Q: A tryptophan, the bulkiest of amino acids, sits at the binding site near the end of the target's chain. The target is a DUF35 domain-containing protein from Actinomycetes, and its partner is a helical minibinder of 76 residues.

Target: MTTEPLPLDDLTDPVVLWRASDGEPARLLGSRCRTCDARAFPSRSLCFGCLGTDLEPLALGPAGVLYSYSTVRVSASRAVPYTLGYVDLPEGPRVLAELGGDPDRYRPDQPVHLAVAADGSWSFVPAEEAPHE

Starting binder: GFFFFFFDFEFLKSYPEFKSAYEKIKKLAENGKYKKAEKLAILTLELIKKKSPKKEKIKIYEFFNNLLWQIYLLNR

Backbone model:
């Protein structure tokens, strides 16, 4: 687990999961501008609100609200179907992420929760399906 | 395909070199060439830093960062 934000200009292998300690739920790691309070995910090294560079790490979620989603059913390059969605997190950012679980069970405005598998992969799932929440 | 309606790229019409870069990155990703798509997106971000010093830099930079993020998600 890492607590350091990745540079915006070099997102080839970002580290986006964060934990306060081994017993705490995993959260996403974004950034907050200390000048204008703009909040972003993934972490930024340049503020998109004020162009400042005084940014600090910001832990996000793990609970959120599903804003919108789309299930991809035709792809030349990866197994289908898969579902991507925008999730609104209480700290402010709207996050594009993969949605796990049954794609037929998603609804707009549904509560969702970050889920992290044993191999470190992550997605959002309906909150009633989250193992800890 | 690969990229769904979540991307708004209308403003790129005013920036032909970045529109061309987007189309190349999109084609690479649609063909499953995610590592090449990532590398071209990073090179494009470097060019934006060199050529676009003000608010235009932010908007174009944000666009290609969001594109790179989606490619990262699909390559996991």
């Amino acid at each position: 687990m890492t607590t350091e934000p990745l540079p915006l200009d070099d997102l080839t292998d970002p580290v986006v999961l964060w934990r306060a300690s081994d017993g705490e739920p995993a959260r996403l790691l974004g950034s907050r501008c200390r000048t204008c309070d703009a909040r972003a995910f993934p972490s930024r090294s340049l503020c998109f609100g004020c162009l400042g560079t005084d940014l600090e790490p910001l832990a996000l979620g793990p609970a959120g609200v599903l804003y919108s989603y789309s299930t991809v059913r035709v792809s030349a390059s990866r197994a289908v179907p898969y579902t991507l969605g925008y999730v609104d997190l209480p700290e402010g950012p709207r996050v594009l992420a993969e949605l796990g679980g049954d794609p037929d069970r998603y609804r707009p405005d549904q509560p969702v929760h970050l889920a992290v598998a044993a191999d470190g992969s992550w997605s959002f799932v309906p909150a009633e399906e989250a193992p800890h929440e | 395909g690969f990229f769904f309606f979540f991307f708004d790229f209308e403003f790129l019409k005013s920036y032909p070199e970045f529109k061309s870069a987007y189309e190349k990155i999109k084609k690479l990703a649609e063909n499953g060439k995610y590592k090449k798509a990532e590398k071209l997106a990073i090179l494009t971000l470097e060019l934006i830093k060199k050529k676009s010093p003000k608010k235009e830099k932010i908007k174009i930079y944000e666009f290609f960062n969001n594109l790179l993020w989606q490619i990262y998600l699909l390559n996991r």

How are substitutions in the binder judged?

A: Each trial is compared with the reference, the best design so far. All structures and binding outcomes here come from computation, not measurement.

Q: Might the variant with leucine in place of Phe6 be expected to bind more poorly?

A: No; binding should be similar, and the reference stays. In the binder's first helix, Phe6 rests against the target's Ser68, Tyr69 and Tyr86. Leucine makes no lasting contact, which suggests that this patch contributes little in the starting design.

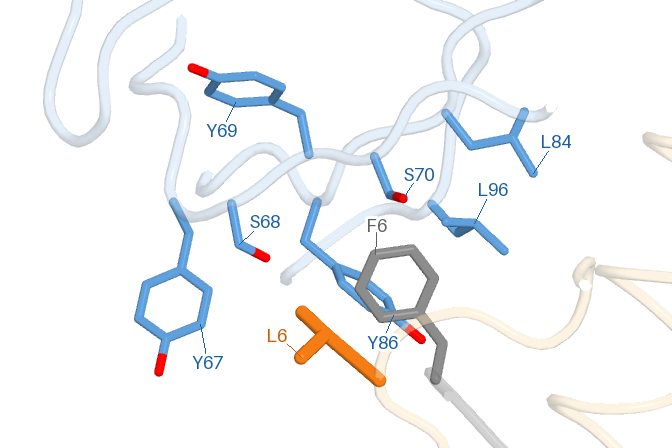
Leucine in place of Phe6 near target Ser68, Tyr69 and Tyr86, with the old side chain gray, the new one orange and target residues blue. Throughout, dashed lines are the polar contacts of just the one model drawn; the text goes by what most predictions agree on, which may be fewer bonds.

Q: Do valine in place of Phe4 and glutamate in place of Lys49 weaken predicted binding?

A: Yes, they do, and neither is kept. Neither position holds the target before or after, yet the binder shifts. Its Tyr34 loses a hydrogen bond to target Ser77, and its Arg76 loses a salt bridge to target Glu98. The effect seems indirect, and either substitution could be responsible.

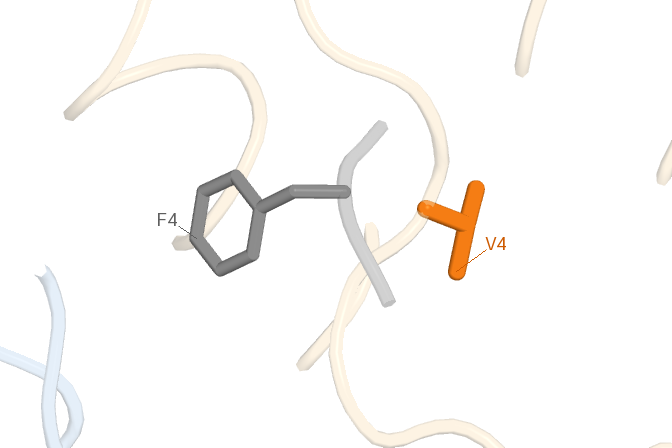
Valine in place of Phe4, with the two binders superposed and no target residue close enough to show.

Q: Statement: phenylalanine in place of Leu73 would impair recognition of the target. True?

A: True, predicted recognition is severely impaired, so leucine stays. On the binder's last helix, Leu73 nestles against target Leu96, Ala97 and Trp122. With phenylalanine, the binder cannot be placed reliably. A large, rigid ring probably fits this space poorly.

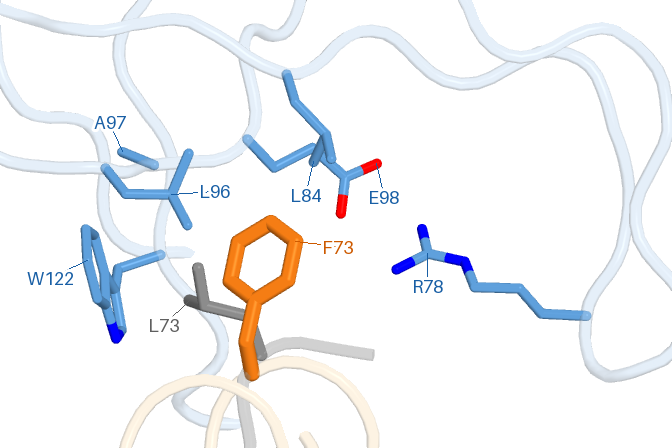
Phenylalanine in place of Leu73, beside target Leu96, Ala97 and Trp122.

Q: Might leucine in place of Phe2, with arginine in place of Glu62, be expected to give poorer binding?

A: No; this variant should bind better, and it becomes the reference. Position 2 has no consistent contact with either side chain. Glu62 lies against target Phe48, which arginine only grazes. These contacts do not explain the gain.

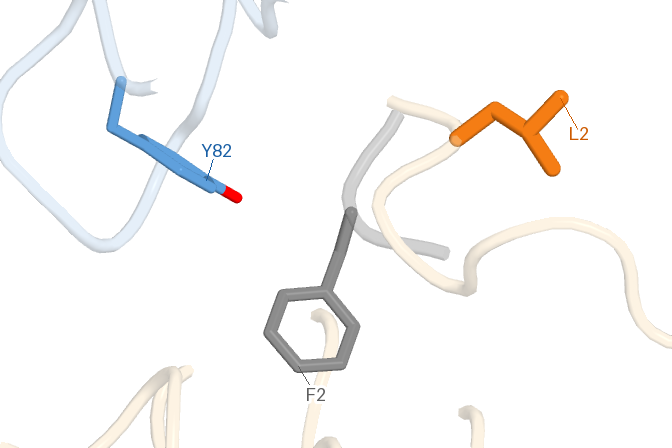
Leucine in place of Phe2, near target Tyr82.

Q: Do leucine in place of Glu30, alanine in place of Leu74 and leucine in place of Arg76 weaken predicted binding?

A: Yes, greatly, and all are dropped. No dependable arrangement of the complex emerges. In the reference, Glu30 only brushes target Ala76, while Leu74 meets target Tyr82 and hydrogen-bonds through backbone to Arg78. The binder's Arg76 pairs with target Glu98, lies against Trp122 and hydrogen-bonds to its backbone. Losing that charge and shrinking Leu74 are both plausible causes.

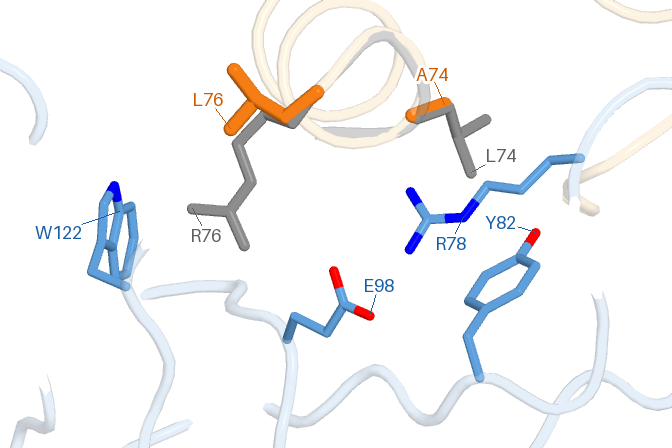
Leucine in place of Arg76 and alanine in place of Leu74, overlaid near target Arg78, Tyr82, Glu98 and Trp122.

Q: Statement: phenylalanine in place of Tyr34 would impair recognition. True?

A: Not true; predicted recognition stays steady, and the reference is unchanged. On the binder's fourth helix, Tyr34 hydrogen-bonds to Ser77 in a target loop. Phenylalanine lacks the hydroxyl but leans on that serine, so the bond appears dispensable here.

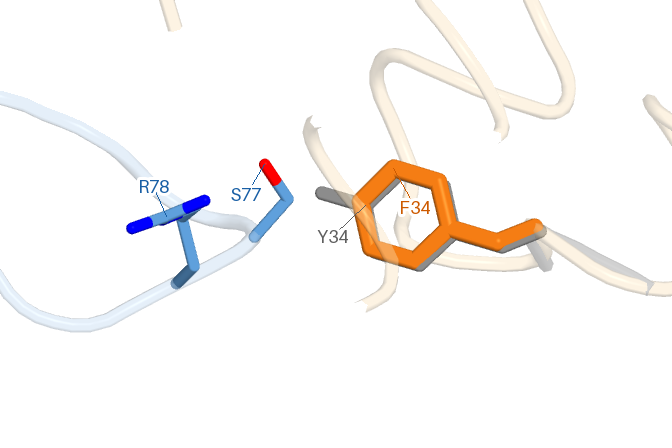
Phenylalanine in place of Tyr34, beside target Ser77 and Arg78.

Q: Might the variant with phenylalanine in place of Leu45, arginine in place of Gln70 and leucine in place of Arg76 be expected to bind more poorly?

A: Yes, far poorer binding is expected, and it is set aside. Leu45 originally skims target Leu11, Gln70 contacts target Leu96, and Arg76 engages target Glu98 and Trp122. The variant's position on the target is uncertain. The salt-bridging arginine is missing again, though a new charge beside nonpolar Leu96 could also hurt.

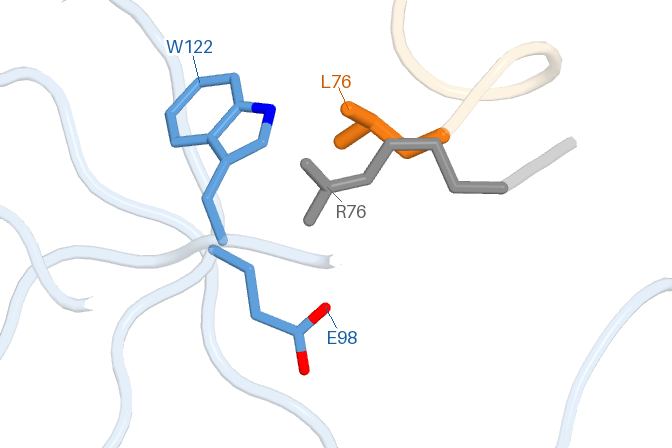
Leucine in place of Arg76, near target Glu98 and Trp122.

Q: Do lysine in place of Ile58 and phenylalanine in place of Leu68 weaken predicted binding?

A: Yes, sharply, so the reference stands. Both are on the binder's last helix, with Ile58 against target Phe48 and Leu51, and Leu68 against target Leu11. The variant has no convincing docked position. Lysine may bring charge into an oily patch, or phenylalanine may crowd its neighbours.

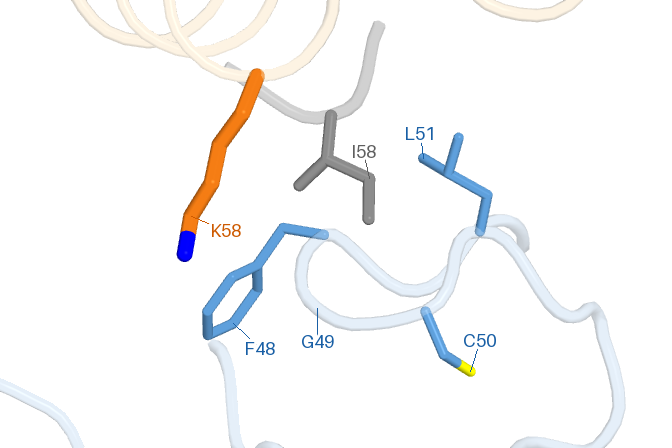
Lysine in place of Ile58, by target Phe48, Gly49, Cys50 and Leu51.

Q: Statement: leucine in place of Phe6, with tryptophan in place of Leu73, would impair recognition. True?

A: True, predicted recognition suffers badly, and neither is retained. In the reference, Phe6 touches target Tyr86, while Leu73 contacts target Leu96 and makes a backbone hydrogen bond with Arg78. The variant's placement is unreliable. Since leucine alone was tolerated at position 6, the bulky tryptophan is the likelier cause.

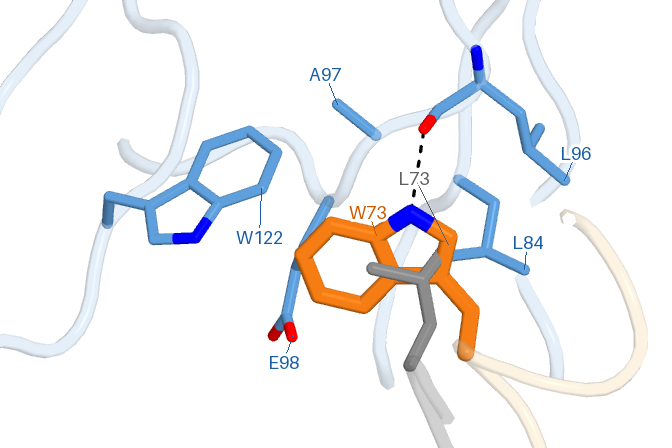
Tryptophan in place of Leu73, among target Leu84, Leu96, Ala97, Glu98 and Trp122.

Q: Might the variant with methionine in place of Gln70 be expected to bind more poorly?

A: No; it should bind better, and it is the new reference. Glutamine contacts target Leu96, whereas methionine reaches Leu84 too. A flexible, nonpolar chain probably suits these strand leucines better than a polar amide. The binder's first helix also gains contacts: Leu2 with target Val72, Phe5 with target Ser68, and Phe6 with target Tyr69.

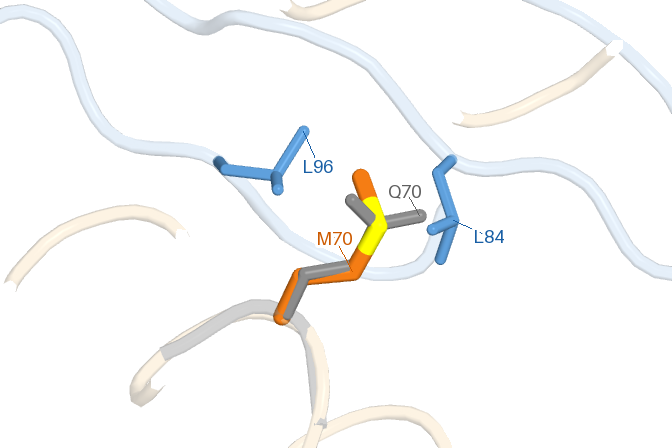
Methionine in place of Gln70, next to target Leu84 and Leu96.

Q: Do asparagine in place of both Tyr61 and Leu68, and alanine in place of Arg76, weaken predicted binding?

A: Yes, drastically, and none is adopted. Tyr61 normally covers target Leu46 and Phe48, Leu68 meets target Leu11, and Arg76 bonds to target Glu98 and Trp122. The variant cannot be positioned with confidence. It gives up nonpolar surface and a charge pair together, so the blame cannot be apportioned.

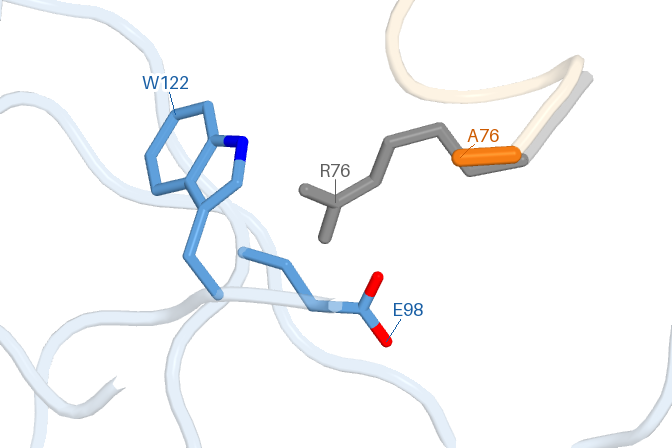
Alanine in place of Arg76, overlaid near target Glu98 and Trp122.

Q: Statement: glycine in place of Phe4 would impair recognition. True?

A: Not true; recognition is predicted to improve, and glycine joins the reference. Neither residue makes a persistent contact with the target, so the contacts offer no explanation. Glycine might let the start of the binder's chain settle differently, but that is conjecture.

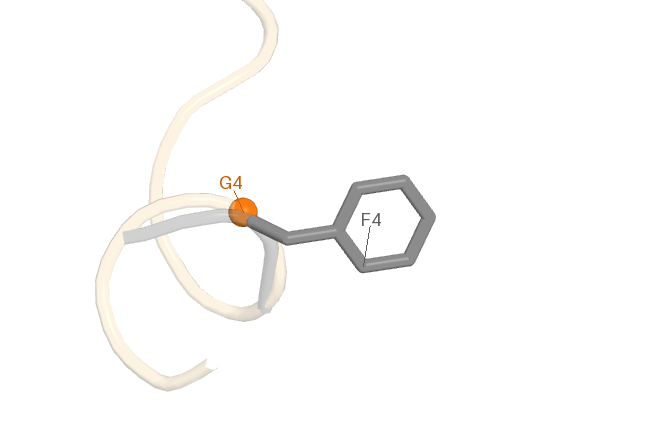
Glycine in place of Phe4, with no target residue close enough to show.

Q: Might the variant with valine in place of Leu2, tyrosine in place of Asn65 and glutamate in place of Tyr72 be expected to bind more poorly?

A: No; it should bind better, and all three enter the reference. Asn65 touches target Phe48 and hydrogen-bonds to Arg44. Tyrosine lies against both, reaches target Ala40 and hydrogen-bonds to the backbone of Pro42. Glu72 keeps the old contact with target Pro14, loses Val16 and forms a salt bridge with Arg44. Val2 retains target Val72 but gives up Tyr82 and Leu84.

Elsewhere, the binder's Ile58 moves from target Phe48 to Gly49 and Cys50. Fuller coverage and charge pairing around target Arg44 may explain the gain, though no substitution is tested alone.

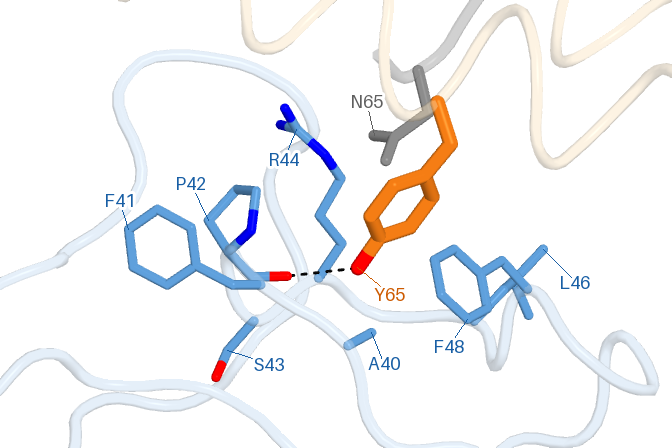
Tyrosine in place of Asn65, beside target Ala40, Pro42, Arg44 and Phe48.

Q: Do tyrosine in place of Glu30 and phenylalanine in place of Leu73 weaken predicted binding?

A: Yes, they do, and the reference holds. Position 30 only skims target Ala76 either way. Phenylalanine trades leucine's contacts with target Leu96 and Ala97 for Leu84 and Glu98. This again suggests that a ring does not fit where leucine sits, although tyrosine may contribute.

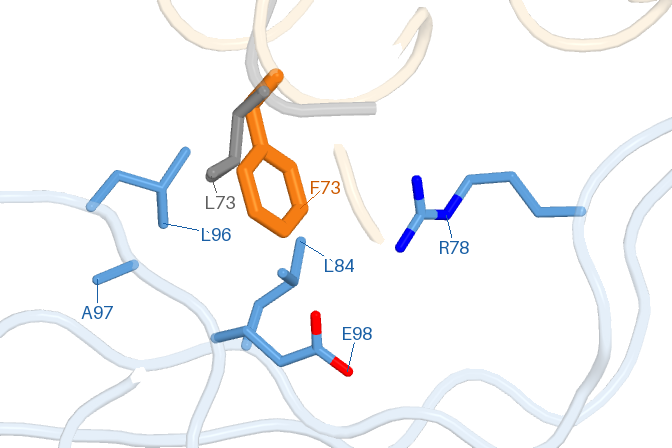
Phenylalanine in place of Leu73, among target Leu84, Leu96, Ala97 and Glu98.

Q: Statement: asparagine in place of Phe6, aspartate in place of Glu30 and phenylalanine in place of Tyr34 would impair recognition. True?

A: True, predicted recognition is impaired, and none is kept. By now Phe6 is well seated among target Tyr69, Ser70, Leu84, Gly85, Tyr86 and Leu96, with a backbone hydrogen bond to Tyr86. Asparagine loses all of this. Position 30 remains marginal, and Phe34 forfeits the hydrogen bond to target Ser77. Because that change was tolerated earlier, losing Phe6 is the leading suspect.

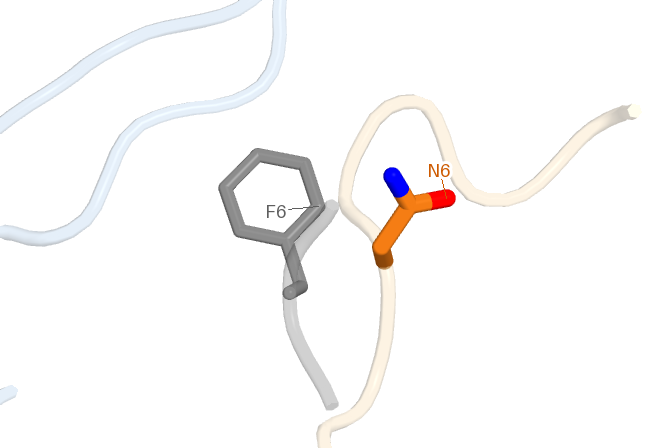
Asparagine in place of Phe6, with the two binders superposed and no target residue close enough to show.

Q: Might the variant with glutamate in place of both Tyr61 and Arg76 be expected to bind more poorly?

A: Yes, much poorer binding is expected, so both are discarded. Glu61 keeps tyrosine's contact with target Phe48 but loses Leu51. Glu76 merely brushes target Arg78, without arginine's links to Glu98 and Trp122. Repulsion from target Glu98 and reduced nonpolar contact could both matter.

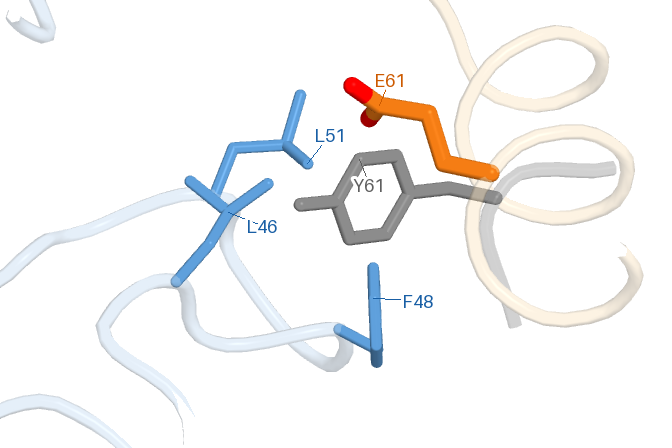
Glutamate in place of Tyr61, near target Leu46, Phe48 and Leu51.

Q: Which design is best overall?

A: The one carrying Val2, Gly4, Arg62, Tyr65, Met70 and Glu72. It is predicted to bind far better than the start, with a confidently modelled interface.

Final binder: GVFGFFFDFEFLKSYPEFKSAYEKIKKLAENGKYKKAEKLAILTLELIKKKSPKKEKIKIYRFFYNLLWMIELLNR

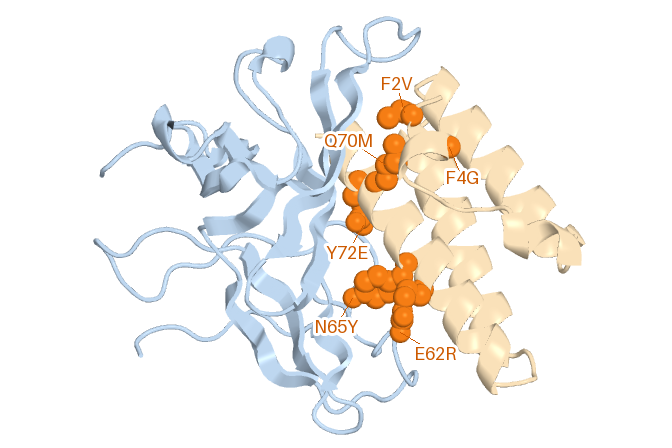
The final complex, with the target pale blue, the binder pale orange and side chains that differ from the start as orange spheres.

Q: What does this target want from a binder?

A: The predictions favor a helix with a largely nonpolar face. The binder's Ile58 and Tyr61 cover the target loop from Phe48 to Leu51. Its Trp69, never varied, meets target Val16, Phe41, Pro42 and Trp122. The clearest preferences are methionine over glutamine at position 70 and leucine over phenylalanine at 73, both beside target Leu96. From the first helix, Phe6 adds a ring against the neighbouring strands.

Polar partners complete the favored design: Tyr65 bonding to the backbone of target Pro42, Glu72 facing target Arg44, and Arg76 facing target Glu98. The predictions argue against aromatic bulk at 73, polar or charged replacements at 6, 58 and 61, and removing Arg76, though most of those warnings rest on combined substitutions.